A tyrosine, set beside a proline in a loop, marks the binding site on the ribosomal protein S18 acetylase RimI from Pseudomonadota. The binder is a three-helix protein of 72 residues. All structures and changes in binding described here come from computation, not measurement.

Target sequence: MNTLTRHTGAHVREAVIGELVAVQALYAELRPDDPVLAPEDASRLWRGIVDNPYACVVVAEVSGQLGATCMLATIPNLASGGRRIGIVEHVITASAFRRRGFARQVLRHALSLAWAQGCCKVLLLSGVAREEAHGLYESVGFRGDVERGFVAKPAPVTIVRPHTPEQPA

Starting binder: MTLAQLLKSRFRNKIAYMRKHRSNAEVLKAIRQAIDLTEGAKFVSEDKEGYQRVLDFLRAAEARVQAAKDAE

Modelled complex:
């Protein structure tokens, strides 16, 4: 049991292997339209995350329920004196537990884990219109005015053969 | 609690779980990754002694799991 953070009935710690379904339920609140993973695929992916020393899923637990979570991953770096870089994803608070500081607590714990690994910085991207979320991130030390974030996604697969539209003569 | 102590606690818990539920080969891979991570943290940290204690713990665990694997 991780005893680093104990506040107001919440227990902040890394998720354990048996909490796959609970973590999936949190993710579904933010991503209701995601494809559903087959149970064996979900179990394999989850084990890979839990067993991986370079990744962790932090949760805030209240009375056996997970109220908030985030995921931290760290990558090696040849710059910055050899200090690793942290990346945070999936900052989620269950709707029933919003505005109780649980997301702030999981983020602080994730940052402590990043600093314990020697990270020189932790990166997080947030939609430009998400002002409430931005306030949360700033409250734990993130700055949104230091760097500009860029996102690229894979191109959709196109099967349609090339077609020359009607052209003027 | 120091940052090195936090890291040691994390790895102690992870190794204890994995030894009960994974093959010795899988546990060794995870321990070696933890050693690599901890060496990097020590390299950049002012708390050399704290991170050395984490490394000592991990290498002792590595030796025990390696001996168990060799006995298979």
């Amino acid at each position: 049991m991780n005893t680093l953070t104990r506040h107001t009935g919440a227990h902040v710690r890394e998720a354990v292997i048996g909490e796959l379904v609970a973590v999936q339920a949190l993710y579904a609140e933010l991503r209701p339209d995601d494809p559903v993973l087959a149970p064996e695929d979900a179990s394999r992916l989850w084990r890979g995350i839990v067993d991986n020393p370079y990744a962790c899923v932090v949760v805030a637990e209240v009375s056996g329920q997970l109220g908030a979570t985030c995921m931290l991953a760290t990558i090696p770096n040849l710059a910055s004196g050899g200090r690793r870089i942290g990346i945070v994803e999936h900052v989620i608070t269950a709707s029933a537990f919003r505005r109780r500081g649980f997301a702030r607590q999981v983020l602080r714990h994730a940052l402590s884990l990043a600093w314990a690994q020697g990270c020189c910085k932790v990166l997080l991207l947030s939609g430009v219109a998400r002002e409430e979320a931005h306030g949360l991130y700033e409250s734990v030390g993130f700055r949104g005015d230091v760097e500009r974030g860029f996102v690229a996604k894979p191109a959709p697969v196109t099967i349609v053969r090339p077609h020359t539209p009607e052209q003027p003569a | 609690m120091t940052l090195a102590q936090l890291l040691k606690s994390r790895f102690r818990n992870k190794i204890a779980y994995m030894r009960k539920h994974r093959s010795n080969a899988e546990v060794l891979k995870a321990i070696r990754q933890a050693i690599d991570l901890t060496e990097g943290a020590k390299f950049v940290s002012e708390d050399k002694e704290g991170y050395q204690r984490v490394l000592d713990f991990l290498r002792a665990a590595e030796a025990r799991v390696q001996a168990a694997k060799d006995a298979e």

Each mutant is compared with the parent sequence, the best design up to that point, and its substitutions carry forward only if it becomes the new parent.

## Phe3 and Lys10

This mutant has phenylalanine in place of Leu3 and lysine in place of Arg10, both in helix 1. Leu3 rests on target Trp115 and Ala116, while Arg10 forms a salt bridge with target Glu14 and hydrogen-bonds to the backbone of Pro53 and Ala55. Predicted binding is greatly reduced. No reliable pose emerges, so contacts cannot explain the loss.

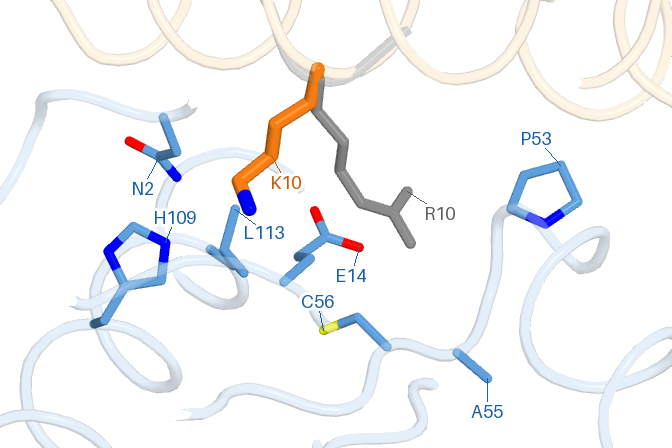
Lysine (orange) in place of Arg10 (gray), overlaid on the parent's pose, with target Glu14, Pro53 and Ala55 in blue. These views use one predicted model apiece and draw its polar contacts as dashes; the text follows the consensus of the predictions, so the two can differ.

## Glu22 and Val41

Glutamate stands in place of Arg22, a loop residue that pairs with target Asp51 but lies near the like-charged Arg47. Valine in place of Ala41 alters a helix 2 contact with target Gln117. Predicted binding is essentially unchanged. Val41 keeps that contact, and Glu22 sits near Asp51, perhaps trading one repulsion for another.

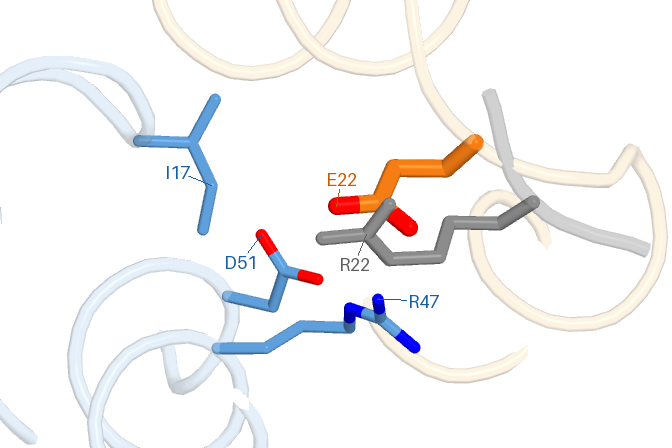
Glutamate in place of Arg22, with target Ile17, Arg47 and Asp51.

## His10 and Pro24

Histidine in place of Arg10, the partner of target Glu14, accompanies proline in place of Asn24, which has no lasting target contact. The modelled interaction gets much weaker. His10 hydrogen-bonds to Glu14 and touches target Leu113, but the salt bridge and backbone bonds disappear. That loss is a likely cause, although the proline may also affect helix 2.

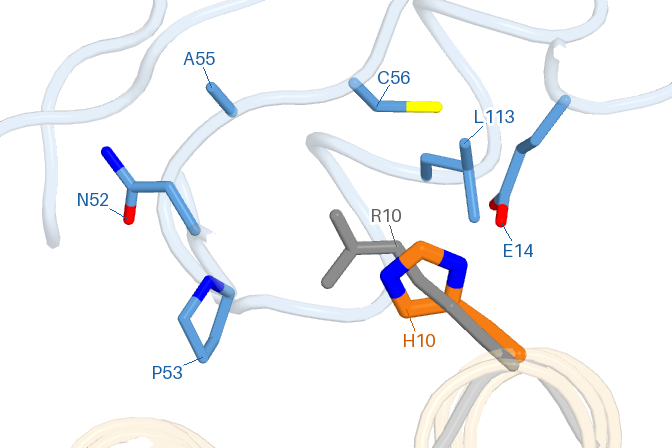
Histidine in place of Arg10, with target Glu14, Pro53, Ala55 and Leu113.

## Glu17

Glutamate in place of Tyr17 removes a helix 1 ring that lies against target Ile17. Predicted affinity increases, and this mutant becomes the parent sequence. Glu17 meets target Val16, while the binder's His21 takes up the contact with Ile17 and Arg10 no longer packs against target Pro53. These shifts offer no clear reason for the gain.

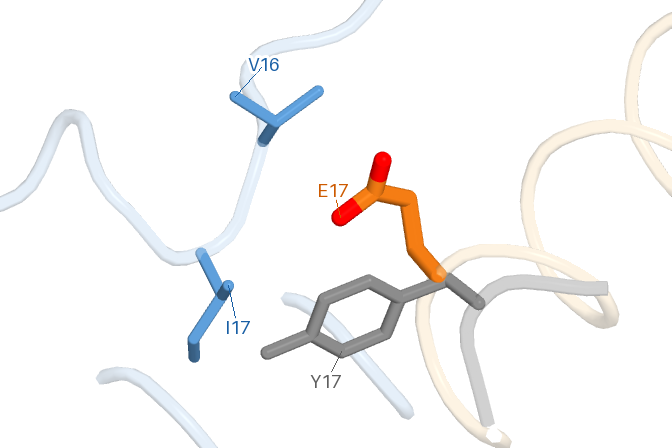
Glutamate in place of Tyr17, with target Val16 and Ile17.

## Phe7

Leu7, in helix 1, touches target Ala116. Phenylalanine in its place is computed to be unfavorable. The ring reaches both Ala116 and Gln117, so contact is not lacking; possibly its rigid bulk fits this helical surface less well.

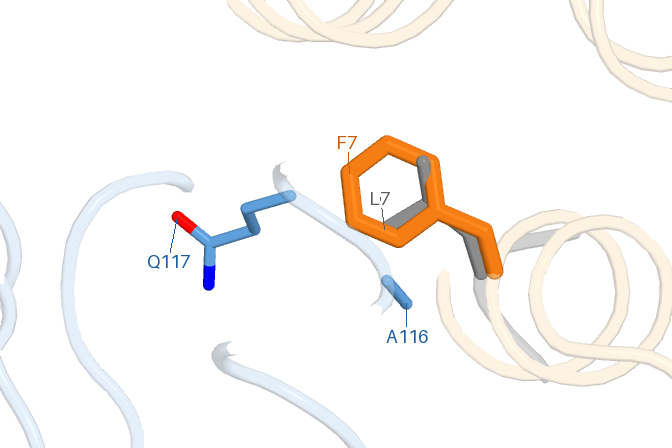
Phenylalanine in place of Leu7, with target Ala116 and Gln117.

## Asn3

Asparagine in place of Leu3 puts a polar group where the binder meets target Trp115 and Ala116. Predicted affinity stays about level. Asn3 retains only Ala116, which the binder's Leu6 now touches too, suggesting that the tryptophan contact is dispensable.

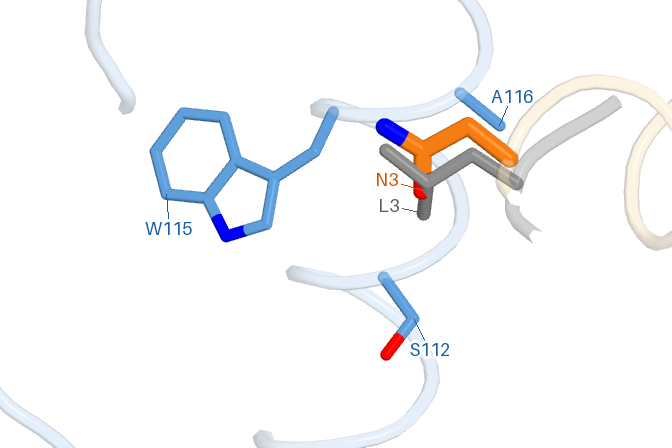
Asparagine in place of Leu3, with target Ser112, Trp115 and Ala116.

## Ile3 and Asp44

Isoleucine in place of Leu3, beside target Trp115 and Ala116, comes with aspartate in place of Val44. This helix 2 valine leans on target Arg83 and hydrogen-bonds to it through its own backbone. The mutant is inferior by the score. Ile3 keeps only Ala116, and Asp44 exchanges the valine's contacts for a salt bridge with Arg83. Since asparagine is tolerated at position 3, suspicion falls on the aspartate, though neither substitution is isolated.

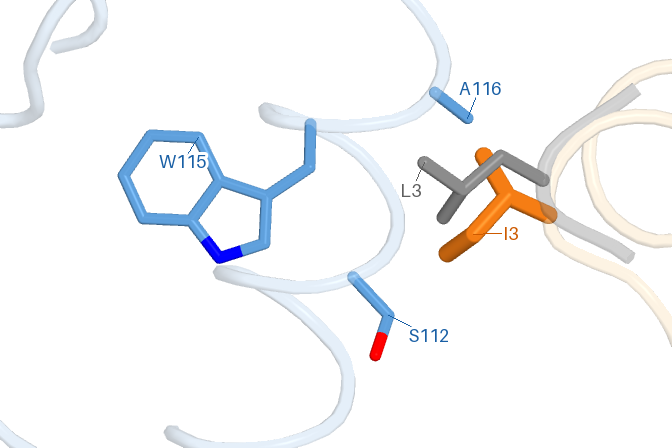
Isoleucine in place of Leu3, with target Ser112, Trp115 and Ala116.

## Lys10 and Val33

Lysine appears in place of Arg10, which links target Glu14 to the nearby backbone, and valine in place of Gln33, a helix 2 neighbor of target Pro53 and Tyr54. Predicted binding is reduced. Val33 preserves its contacts, while Lys10 keeps the salt bridge and touches target Leu113 but makes no backbone bonds. Positive charge alone seems not to replace arginine's broad array of hydrogen-bond donors.

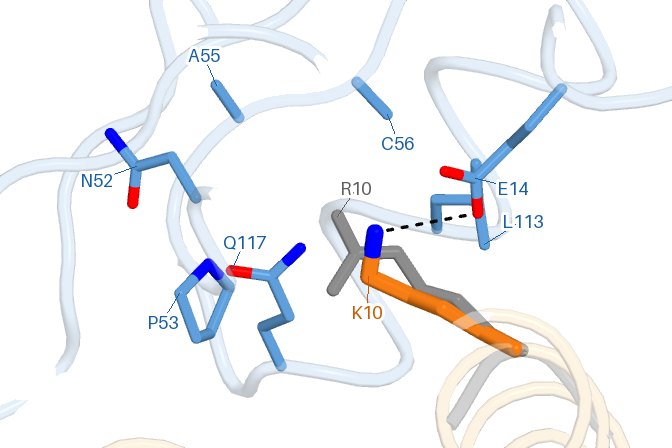
Lysine in place of Arg10, with target Glu14, Pro53, Ala55 and Leu113.

## Lys17 and Met37

The substitutions are lysine in place of Glu17, which touches target Val16, and methionine in place of Leu37, which reaches from helix 2 to target Tyr54 and Gln117. Predicted affinity decreases. Lys17 only grazes Val16, whereas Met37 keeps both neighbors. The charge reversal, the fading contact or methionine's flexibility could be responsible.

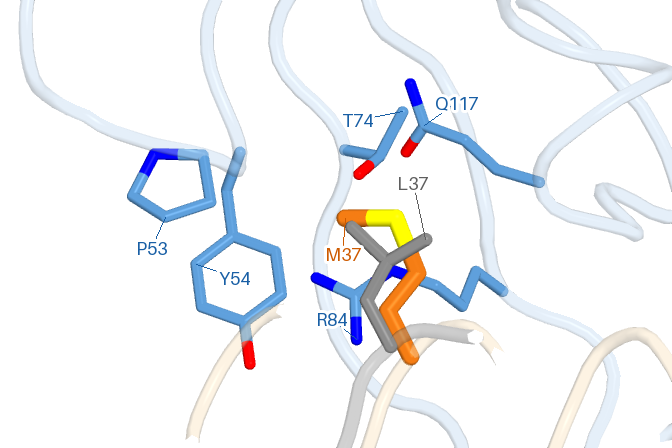
Methionine in place of Leu37, with target Pro53, Tyr54 and Gln117.

## Tyr22 and Ser34

Tyrosine in place of Arg22 removes a salt bridge with target Asp51 and a like charge near Arg47. Serine in place of Ala34 changes a residue that just brushes target Pro53. Predicted binding is improved, and both substitutions enter the parent sequence. Tyr22 lies across target Ile17, Arg47, Val50 and Asp51 and hydrogen-bonds to the Arg47 backbone. Because Ser34 remains peripheral, the broad, uncharged ring is the likelier source of the gain.

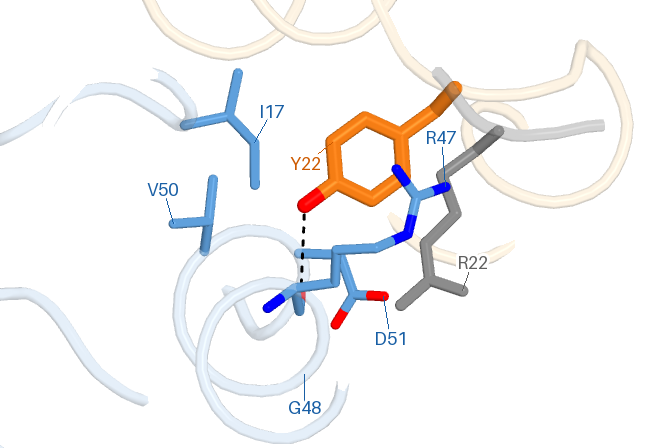
Tyrosine in place of Arg22, with target Ile17, Arg47, Val50 and Asp51.

## Ala18 and Tyr26

Alanine in place of Met18, which contacts target Asp51, is combined with tyrosine in place of Glu26, now paired with target Arg47. The modelled interaction gets weaker. Tyr26 touches and hydrogen-bonds to Asp51, but Ala18 has no stable contact, and the binder's His21 and Tyr22 lose their hydrogen bonds to Arg47. New bonds to Asp51 apparently fail to repay these losses and that of the salt bridge.

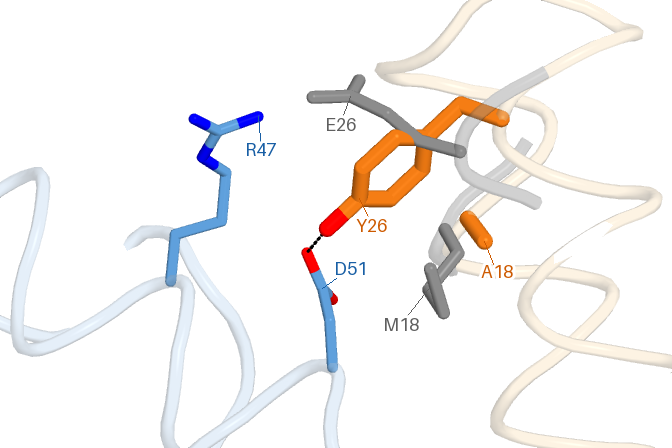
Tyrosine in place of Glu26 and alanine in place of Met18, with target Arg47 and Asp51.

## Ala10 and Pro41

Alanine in place of Arg10 shortens a side chain engaging target Glu14, Pro53, Ala55 and Leu113, and proline stands in place of Ala41, next to target Gln117. The pair is computed to be unfavorable. Ala10 scarcely reaches the target. Pro41 still meets Gln117, but the binder's Val44 loses its backbone bond to target Arg83, so helix distortion may add to the cost.

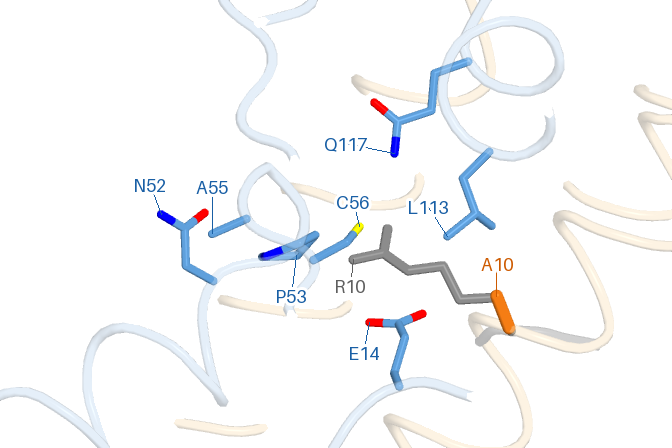
Alanine in place of Arg10, with target Glu14, Pro53, Ala55 and Leu113.

## Asn3 revisited

Asparagine in place of Leu3 is tried on the current parent, where leucine still touches target Trp115 and Ala116. Once more, predicted binding is practically unchanged. Only the Ala116 contact survives, again implying that Trp115 contributes little here.

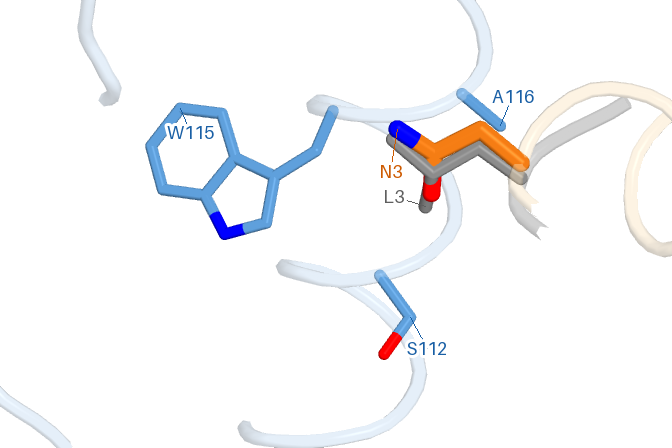
Asparagine in place of Leu3, with target Ser112, Trp115 and Ala116.

## Glu22 and Trp51

This mutant carries glutamate in place of Tyr22, which covers the target patch around Val50, and tryptophan in place of Tyr51, which hydrogen-bonds from helix 3 to the backbone of target Ala116. Predicted affinity decreases sharply. Glu22 pairs with target Arg47 but lies near the like-charged Asp51 and gives up Ile17 and Val50. Trp51 touches Ala116 without a hydrogen bond. Both substitutions plausibly contribute.

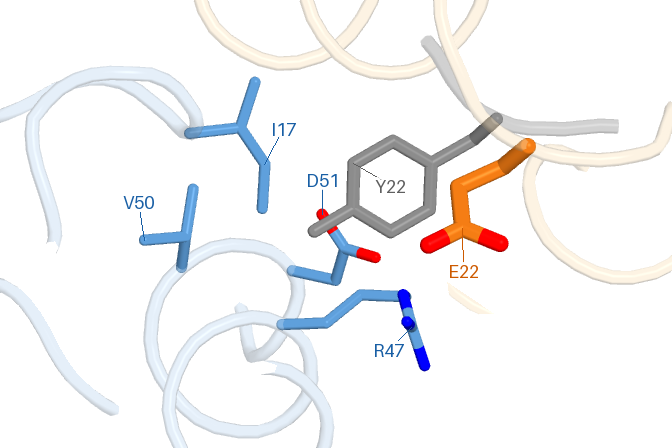
Glutamate in place of Tyr22, with target Ile17, Arg47, Val50 and Asp51.

## Ser37

Serine in place of Leu37 trims a side chain nestled among target Pro53, Tyr54 and Gln117. By the score, the mutant is far inferior. Ser37 touches only Tyr54, and the binder's Arg10 and Met18 also lose packing. The leucine probably supplies nonpolar bulk that seats the wider interface.

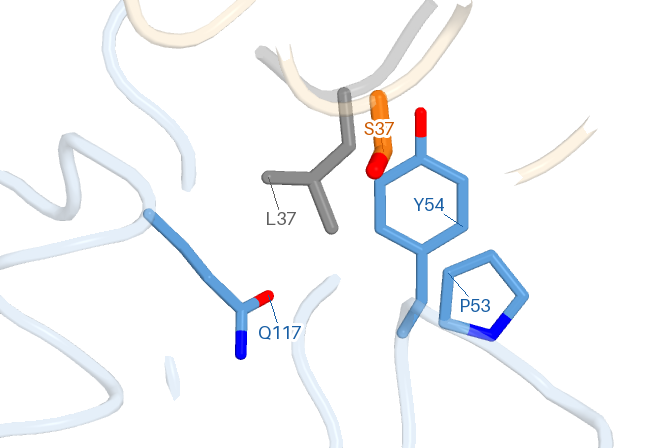
Serine in place of Leu37, with target Pro53, Tyr54 and Gln117.

## Gln26 and Trp37

Glutamine in place of Glu26 neutralizes the partner of target Arg47, while tryptophan in place of Leu37 enlarges the residue facing target Pro53, Tyr54 and Gln117. The modelled interaction gets far weaker. Trp37 keeps those neighbors and bonds to the Pro53 backbone, but Arg10 loses its own bond there, and Gln26 disengages. Crowding by the indole may compound the loss of the salt bridge.

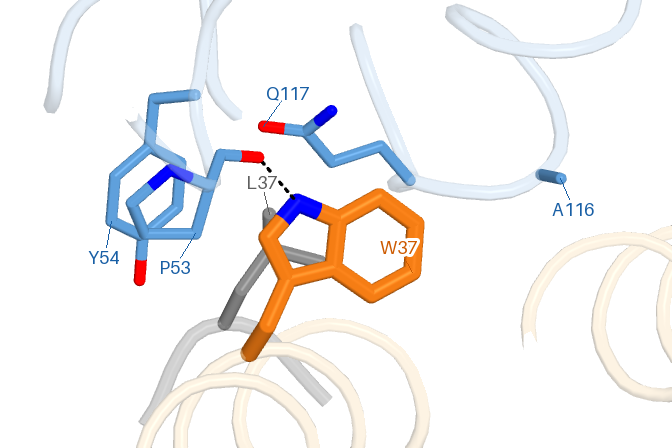
Tryptophan in place of Leu37, with target Pro53, Tyr54, Ala116 and Gln117.

## Ile10 and Met51

Isoleucine in place of Arg10 and methionine in place of Tyr51 change residues that bond to target backbone, the former at Pro53 and Ala55, the latter at Ala116. Predicted binding is strongly reduced. Ile10 touches target Glu14 and Leu113, Met51 hardly meets Ala116, and Glu14 loses its salt bridges to binder positions 10 and 14. Nonpolar contact seems a poor substitute for these polar links.

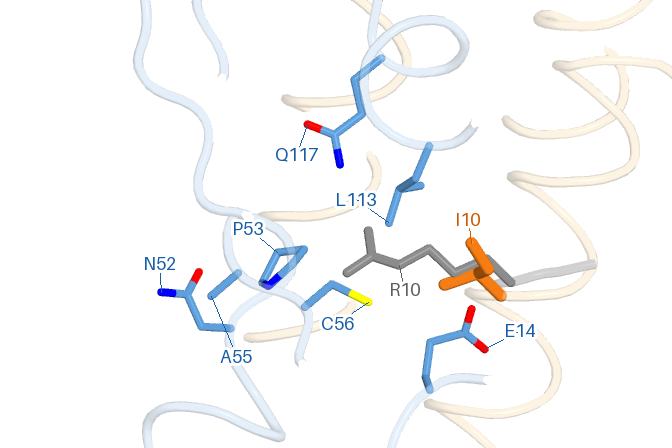
Isoleucine in place of Arg10, with target Glu14, Pro53, Ala55 and Leu113.

## What the site prefers

The best design, far superior to the start by the score, carries Glu17, Tyr22 and Ser34, and its interface is predicted with confidence.

Final binder: MTLAQLLKSRFRNKIAEMRKHYSNAEVLKAIRQSIDLTEGAKFVSEDKEGYQRVLDFLRAAEARVQAAKDAE

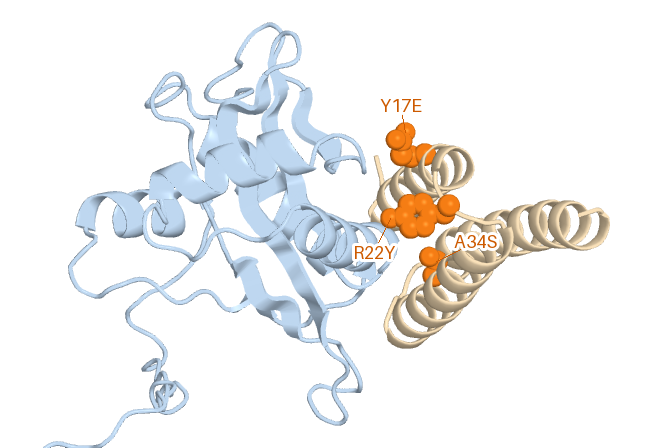
The final complex, with the target pale blue, the binder pale orange and side chains that differ from the start as orange spheres.

The predictions favor arginine at binder position 10, where it joins target Glu14 to the backbone of Pro53 and Ala55. Every replacement fares worse, though each comes with a second substitution. They also favor a medium-sized nonpolar residue, leucine, at position 37 against target Pro53, Tyr54 and Gln117. Tyrosine appears to suit position 22, between the opposite charges of target Arg47 and Asp51, and glutamate is preferred to tyrosine at 17. Paired substitutions give more tentative support to keeping the binder's Met18, Glu26, Val44 and Tyr51, while position 3 tolerates asparagine.

The models argue against phenylalanine at 7, a small polar residue at 37 and probably a very bulky one there too. More generally, they disfavor giving up hydrogen bonds to the target's backbone, even when a salt bridge is kept or gained.